# Mutations in a minibinder against a phage head-tail connector protein

The target, a phage gp6-like head-tail connector protein from unclassified Gilliamella: MIVDLEIMKQHLSIDNDLTIHDKLIKSYIQAAHKHIENELNSKIVTSSEQISECGSKKVIYFDESLRQAVYLIVTHWFENRGIISVGNNVNKLPMAVDVLLFPYREHFIG

The 87-residue starting binder: HHHHDDDDEELIRELADALERLYEQYGPDGYIDKFLKEVKKKFPKSFFKKYYKYIKKFLKKAKGLPPPIIAIAISSLLRRALAAYRQ

In silico complex, binder last:
């Protein structure tokens, strides 16, 4: 997983000894990873060695901006895991996620 | 040896630190022009001319967010812009 479970639990203010949510949080970390890859139409890599394994797919390096986006996405889903919503707001990710992904949405010409 | 990569990371770190200081000093609207002046000062004129509009667009979109979040995202944006500029 691109984010350690123990670190994610610290962000959620969950004691590491409390394990009843561990499977759910792991699934949210994996889902947030895929969500970002789908949003950016890109493969996230953690090292240059992985680039050649991605073929022709666009690749992006996992950095602090993407790490914070994962934290916010997982936190949003976790905090809303038991809420049934009428309307758009519970399913909508925080605006900060769009800002953290903005650097990867721009097409920079050298 | 990629000397530009090390120098670029130093400049990015300096600008991220400057962003948080300027935000504290001038507030969420007042810091933007001050920060753009720092980018202009620290990078080549051609870099600033090419990427100024993207940086300003980002700062306006980030209005109202905590400065540490803005600093993290601007660091990523500057890193990507510098990588394109040096190719």
């Amino acid at each position: 997983m691109i984010v350690d479970l123990e670190i994610m639990k610290q962000h959620l203010s969950i004691d590491n000894d409390l394990t009843i949510h561990d499977k759910l949080i792991k699934s949210y970390i994996q889902a947030a990873h895929k969500h970002i890859e789908n949003e950016l139409n890109s493969k996230i890599v953690t090292s240059s060695e992985q680039i050649s394994e991605c073929g022709s797919k666009k690749v992006i390096y996992f950095d602090e901006s993407l790490r914070q986006a994962v934290y916010l996405i997982v936190t949003h889903w976790f905090e809303n895991r038991g809420i049934i919503s009428v309307g758009n707001n519970v399913n909508k990710l925080p605006m900060a996620v769009d800002v953290l992904l903005f650097p990867y949405r721009e097409h920079f010409i050298g | 040896h990629h000397h530009h990569d090390d120098d670029d990371e130093e400049l990015i770190r300096e600008l991220a630190d400057a962003l948080e200081r300027l935000y504290e000093q001038y507030g969420p609207d007042g810091y933007i022009d001050k920060f753009l002046k720092e980018v202009k000062k620290k990078f080549p004129k051609s870099f600033f001319k090419k990427y100024y509009k993207y940086i300003k667009k980002f700062l306006k979109k980030a209005k109202g967010l905590p400065p540490p979040i803005i600093a993290i995202a601007i660091s990523s944006l500057l890193r990507r812009a510098l990588a394109a500029y040096r190719q």

The binder's third and fourth helices lie against a largely nonpolar patch of the target, formed by Ala96, Val99, Leu100, Phe102, Pro103, Tyr104 and Phe108, with polar Asp63, Glu64 and Ser65 alongside. All complexes described here are models, and their binding outcomes are predicted rather than measured. Each variant carries mutations in the binder and is compared with the parent sequence, the best design up to that point.

## Ile72 to Phe and Ala73 to Ile

This variant scores far below the starting design. In the parent, Ile72 rests against target Glu64, Ser65 and Gln68, and Ala73 against target Val99 and Leu100. The variant cannot be placed reliably, so its contacts are unknown, but enlarging both residues may crowd the interface.

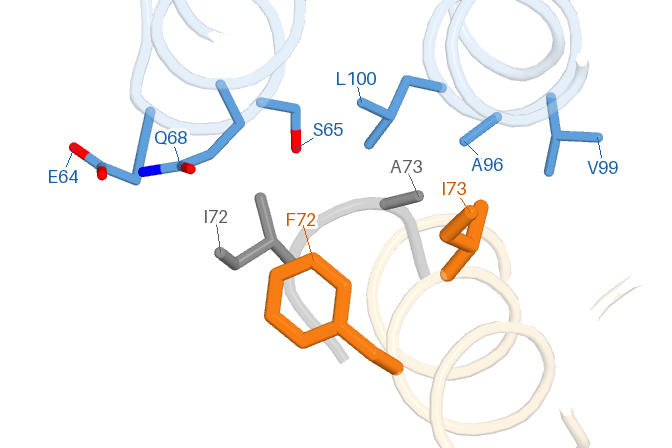
Ile72 to Phe and Ala73 to Ile near target Glu64, Gln68, Val99 and Leu100, with old side chains gray, new ones orange and target residues blue. In every panel, a dashed line is a polar contact in that particular model; the text counts only contacts that most of the models share.

## Lys50 to His and Ala73 to Trp

Predicted affinity is much lower, and the binding mode is uncertain. The parent's Lys50 hydrogen-bonds to the backbone of target Gly110, which a shorter histidine might not reach. Tryptophan probably also needs more room than target Val99 and Leu100 leave around Ala73.

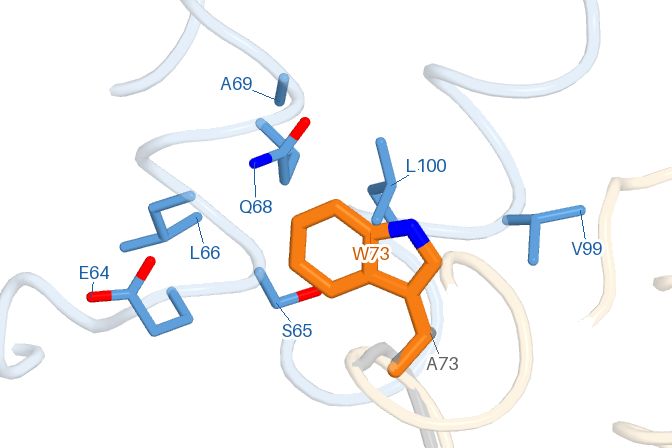
Ala73 to Trp, laid onto the parent's pose, near target Val99 and Leu100.

## Leu65 to Arg and Ala81 to Asp

The pair is computed to be unfavorable and yields no dependable complex. Leu65, in the loop between the binder's contacting helices, covers target Met95, Ala96 and Val99, while Ala81 meets target Phe108. Both mutations bring charge to nonpolar surfaces, which likely offer little compensation for displaced water.

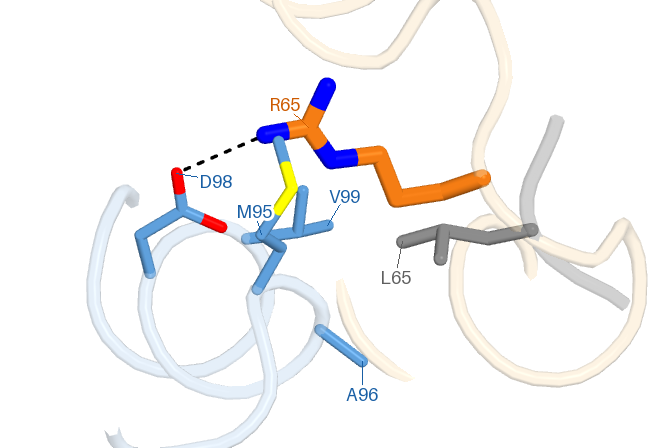
Leu65 to Arg beside target Met95, Ala96, Asp98 and Val99.

## Phe58 to Val and Ala73 to Glu

A large predicted loss follows, with the binder's position unresolved. Valine would fill less of the space that Phe58 occupies against target Val99 and Phe102. Glutamate would put a carboxylate against target Val99 and Leu100. Either change could contribute.

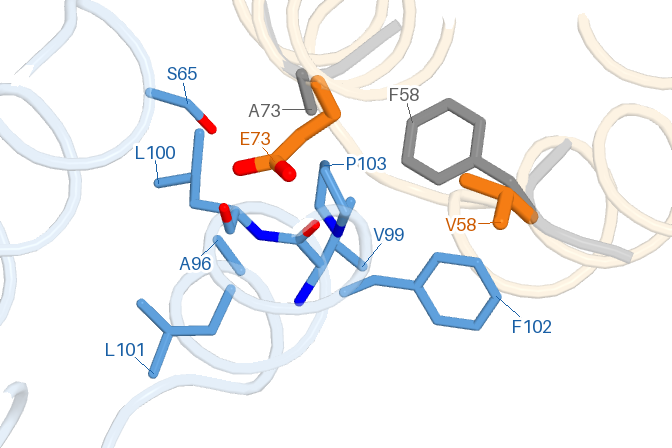
Phe58 to Val and Ala73 to Glu, laid onto the parent's pose, near target Val99, Leu100 and Phe102.

## Lys61 to Phe and Leu77 to Lys

This variant scores far below the parent and has no trustworthy docked structure. Lys61 originally lies along target Phe102, and Leu77 among target Phe102, Pro103 and Phe108. Burying a charge among those rings is a plausible cost, though the effect of Phe61 cannot be separated from it.

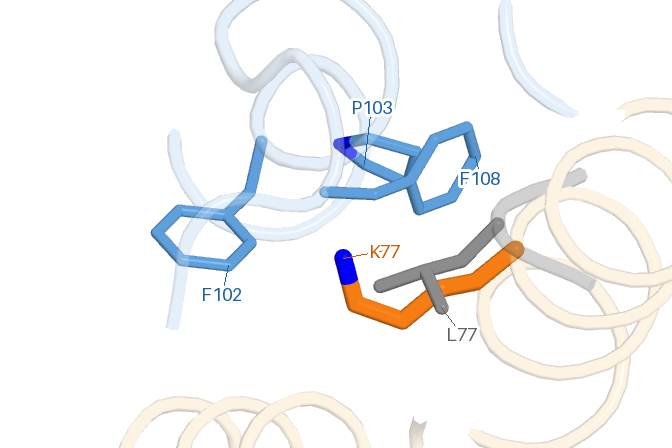
Leu77 to Lys among target Phe102, Pro103 and Phe108.

## Phe58 to Leu and Ser76 to Ala

Predicted affinity is much higher, and this variant becomes the parent sequence. Leu58 keeps the contacts with target Val99 and Phe102. Ala76 gives up serine's hydrogen bonds to target Asp63 and Tyr104, and sits against target Pro103 and Tyr104. Binder Lys50 and Tyr51 also lose their hydrogen bonds to the target backbone, and Lys57 its salt bridge to target Glu106. A closer nonpolar fit may outweigh these polar losses, helped by alanine's preference for helices, but neither mutation can be credited alone.

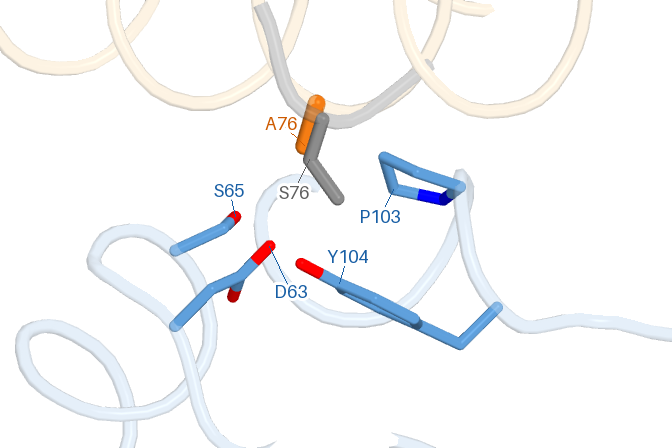
Ser76 to Ala beside target Asp63, Ser65, Pro103 and Tyr104.

## Tyr51 to Asn and Ile69 to Ala

The result is a predicted loss. Asn51 only grazes target Phe108, where tyrosine made firm contact, and Ala69 scarcely reaches target Leu100, which isoleucine covered. Binder Lys50 regains its hydrogen bond to target Gly110, but this apparently does not offset the reduced nonpolar contact.

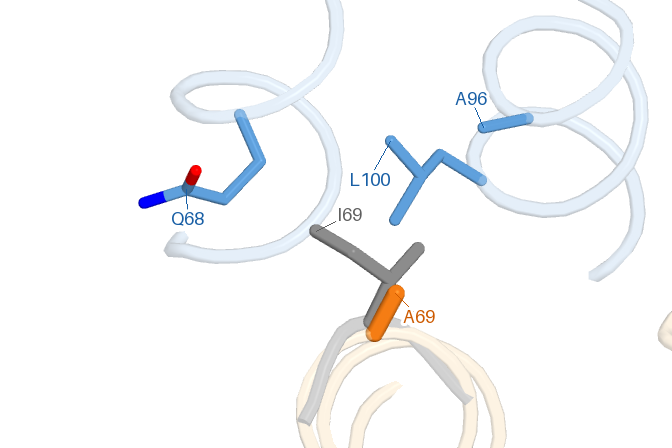
Ile69 to Ala near target Gln68, Ala96 and Leu100.

## Ala76 to Arg and Arg80 to Lys

This combination scores below the parent. Arg76 adds a salt bridge to target Asp63 and contact with target Ser65. Lys80 avoids arginine's close approach to the like-charged target Lys58 and hydrogen-bonds to the backbone of target Glu106 as well as Pro103. However, it no longer lies against target Pro103 and Tyr104. That lost packing, or the bulk at position 76, may outweigh the new polar bonds.

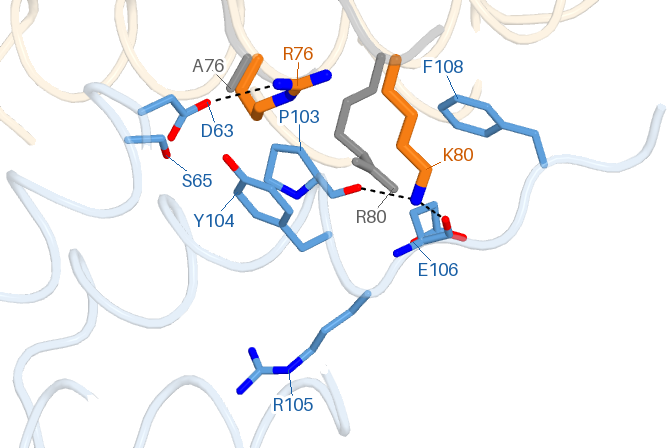
Ala76 to Arg and Arg80 to Lys near target Asp63, Pro103, Tyr104 and Glu106.

## Tyr51 to Phe and Ala76 to Leu

Predicted affinity is lower. Phe51 preserves the contact with target Phe108, and Leu76 keeps those with target Pro103 and Tyr104 while reaching target Ser65. The contacts do not explain the decline, although position 76 may have too little room for leucine.

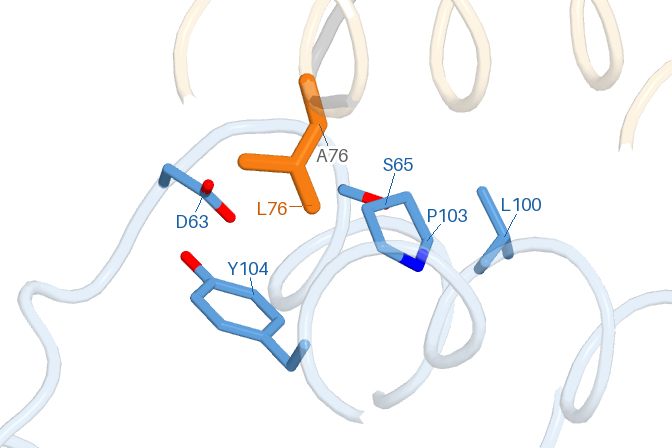
Ala76 to Leu near target Ser65, Pro103 and Tyr104.

## Tyr51 to Phe and Ala73 to Glu

These mutations are computed to be highly unfavorable, and no reliable binding geometry emerges. Phe51 kept its contact with target Phe108 in the preceding variant, so Glu73 is the likelier cause. It would place a larger, charged side chain where alanine meets target Val99 and Leu100.

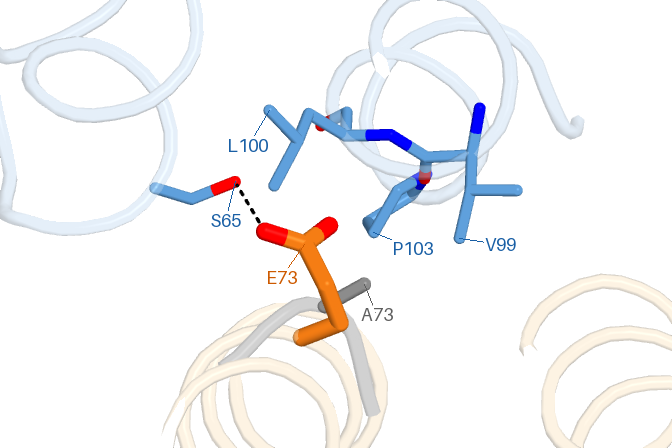
Ala73 to Glu near target Val99, Leu100 and Pro103.

## Tyr54 to Phe and Leu58 to Arg

The variant scores far below the parent, with its placement in doubt. Phenylalanine retains the ring that Tyr54 sets against target His107 and Phe108. Arginine is the more drastic change, and its charge probably suits target Val99 and Phe102 poorly compared with leucine's hydrocarbon.

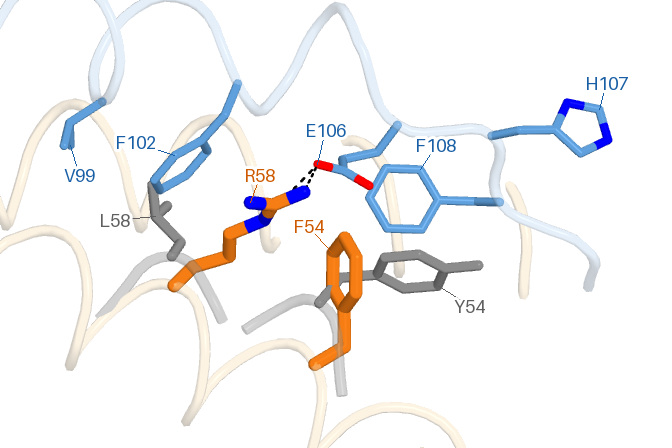
Tyr54 to Phe and Leu58 to Arg near target Val99, Phe102, His107 and Phe108.

## Tyr51 to Gln and Tyr54 to Arg

Predicted affinity is essentially unchanged, and the parent is kept. Gln51 has only slight contact with target Phe108. Arg54 leaves target His107 but lies against target Phe102 and Phe108, hydrogen-bonding to the Phe102 backbone. The changes may offset each other, or neither tyrosine may be essential, which would implicate Ile69 to Ala in the earlier loss.

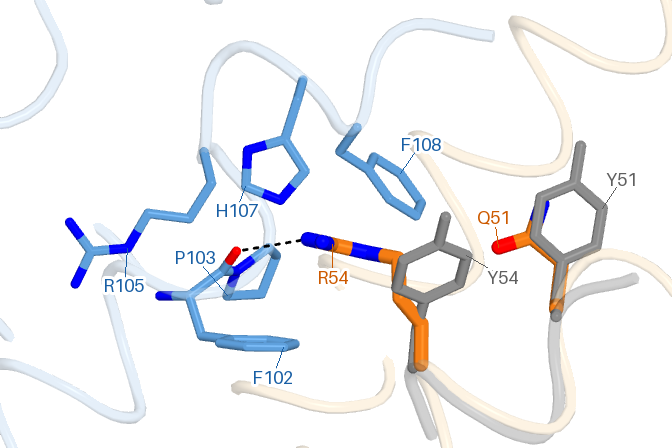
Tyr51 to Gln and Tyr54 to Arg near target Phe102, His107 and Phe108.

## Leu65 to Val and Ser75 to Lys

The pair brings a predicted gain and becomes the new parent sequence. Ser75 had no consistent target contact, whereas Lys75 forms a salt bridge with target Glu64. Val65 keeps target Ala96 but releases Val99. Binder Lys61 now lies against target Asp98 and Val99, and binder Ile69 reaches target Gln68. The gain could come from the charge pair, from a shorter loop residue letting its neighbors settle, or from both.

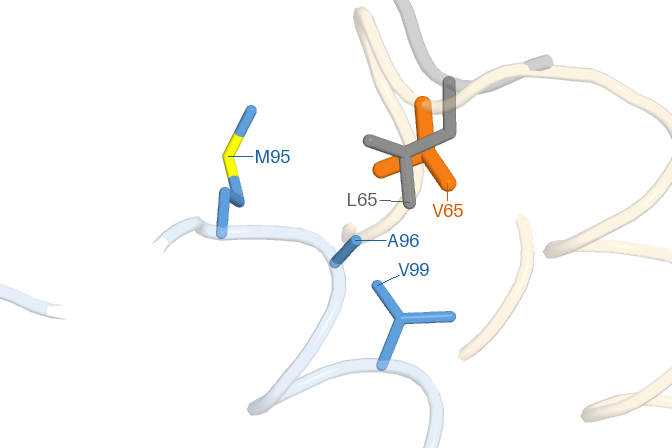
Leu65 to Val beside target Met95, Ala96 and Val99.

## Lys50 to Arg and Tyr54 to His

This variant scores level with the parent and is not carried forward. Arg50 hydrogen-bonds to the backbone of target Gly110, where lysine had no lasting contact. His54 stays against target Phe108 and bonds to target Glu106. Binder Tyr51 gains a bond to the target Ile109 backbone, while binder Lys61 loses packing against target Asp98. Hydrogen bonds at this edge may merely replace bonds to water.

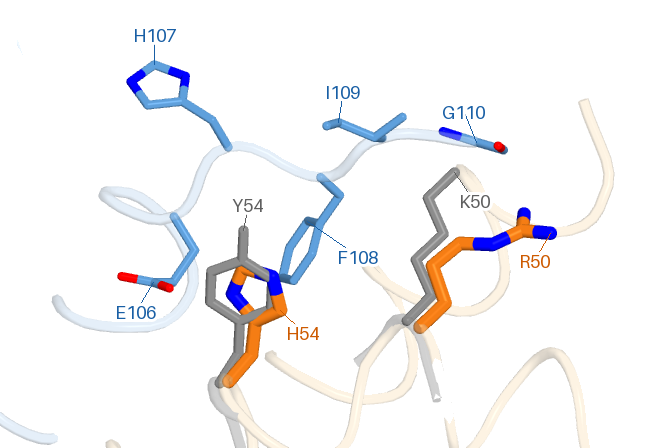
Lys50 to Arg and Tyr54 to His near target Glu106, Phe108 and Gly110.

## Leu58 to Val and Val65 to Ile

Together these are computed to be unfavorable. Val58 retains target Phe102 but loses Val99, while Ile65 extends from target Ala96 to Met95 and Val99. Binder Lys61 loses its packing against target Asp98 and Val99, and binder Ala81 parts from target Phe108. Moving bulk from the helix to the loop may shift how the binder sits.

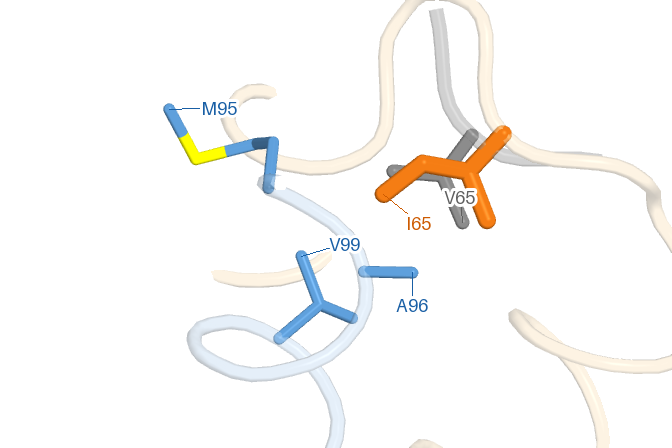
Val65 to Ile beside target Met95, Ala96 and Val99.

## Ile72 to Met and Arg80 to Trp

Predicted affinity falls below the parent's. Met72 keeps target Leu100, trades packing against target Glu64 and Ser65 for Gln68, and hydrogen-bonds through its backbone to Ser65. Trp80 touches target His107, abandoning arginine's backbone bond to target Pro103 and its packing against Pro103 and Tyr104. Binder Ile69 gains target Ala96, but binder Ala81 loses target Phe108. As with Lys80, leaving the Pro103–Tyr104 surface is a plausible cost.

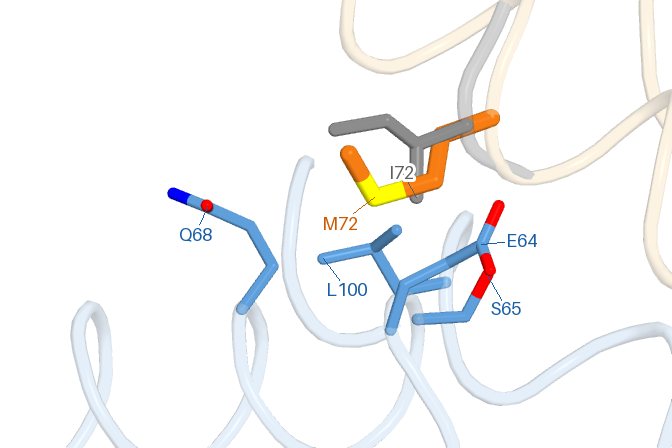
Ile72 to Met near target Glu64, Ser65, Gln68 and Leu100.

## Tyr54 to His and Lys57 to Arg

There is no appreciable predicted change, so the parent stays. His54 again bonds to target Glu106, and Arg57 adds a salt bridge to that residue while remaining against target Phe102. Binder Lys50 and Tyr51 recover bonds to the target backbone, but binder Lys61 loses a salt bridge to target Asp98 and contact with Val99. These exchanges appear to balance.

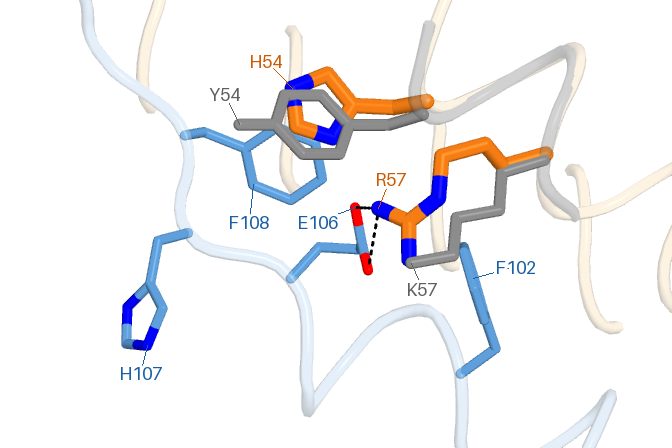
Tyr54 to His and Lys57 to Arg near target Phe102, Glu106 and Phe108.

## Ala76 to Met and Ala84 to Phe

This variant scores below the parent. Phe84 covers target Phe108, Ile109 and Gly110, where alanine only brushed Phe108, and Met76 adds contact with target Ser65. Binder Arg80 gains a bond to the target Glu106 backbone but loses target Tyr104, and binder Lys61 loses packing against target Asp98. Arginine, leucine and methionine at position 76 all accompany predicted losses, suggesting limited space, though none is tested alone.

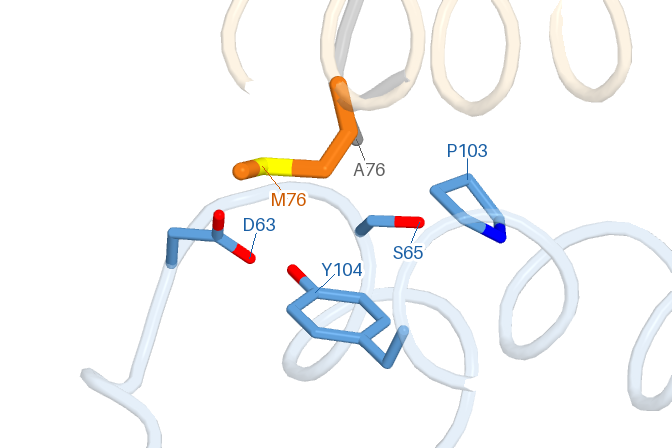
Ala76 to Met near target Asp63, Ser65, Pro103 and Tyr104.

## The final design and the target's preferences

The best design carries Phe58 to Leu, Leu65 to Val, Ser75 to Lys and Ser76 to Ala. It scores far above the start, and its interface is modeled with confidence.

Its sequence is: HHHHDDDDEELIRELADALERLYEQYGPDGYIDKFLKEVKKKFPKSFFKKYYKYIKKLLKKAKGVPPPIIAIAIKALLRRALAAYRQ

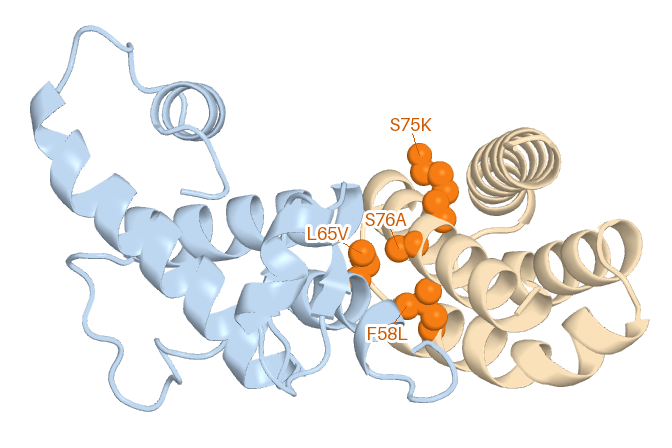
The final complex, with the target pale blue, the binder pale orange and side chains that differ from the start as orange spheres.

Because the mutations come in pairs, preferences at single positions are inferences. The predictions favor a closely fitted nonpolar center, with binder Leu58 against target Val99 and Phe102, Ile69 and Ile72 against target Leu100, and Leu77 against target Pro103 and Phe108. They favor small side chains where the binder comes close: Ala73 at target Val99 and Leu100, Ala76 at target Pro103 and Tyr104, and Val65 at target Ala96.

Around this center, the favored design pairs binder Lys75 with target Glu64 and binder Lys61 with target Asp98, and keeps Arg80 bonded to the target Pro103 backbone and lying against Tyr104. Binder positions 50, 51, 54 and 57 accept several polar substitutions, but extra bonds there bring no predicted gain. The changes to avoid, on these predictions, are bulk at binder positions 73 and 76, shortening at 58 or 69 to valine or alanine respectively, and charge at the nonpolar contacts made by 58, 65, 73, 77 and 81.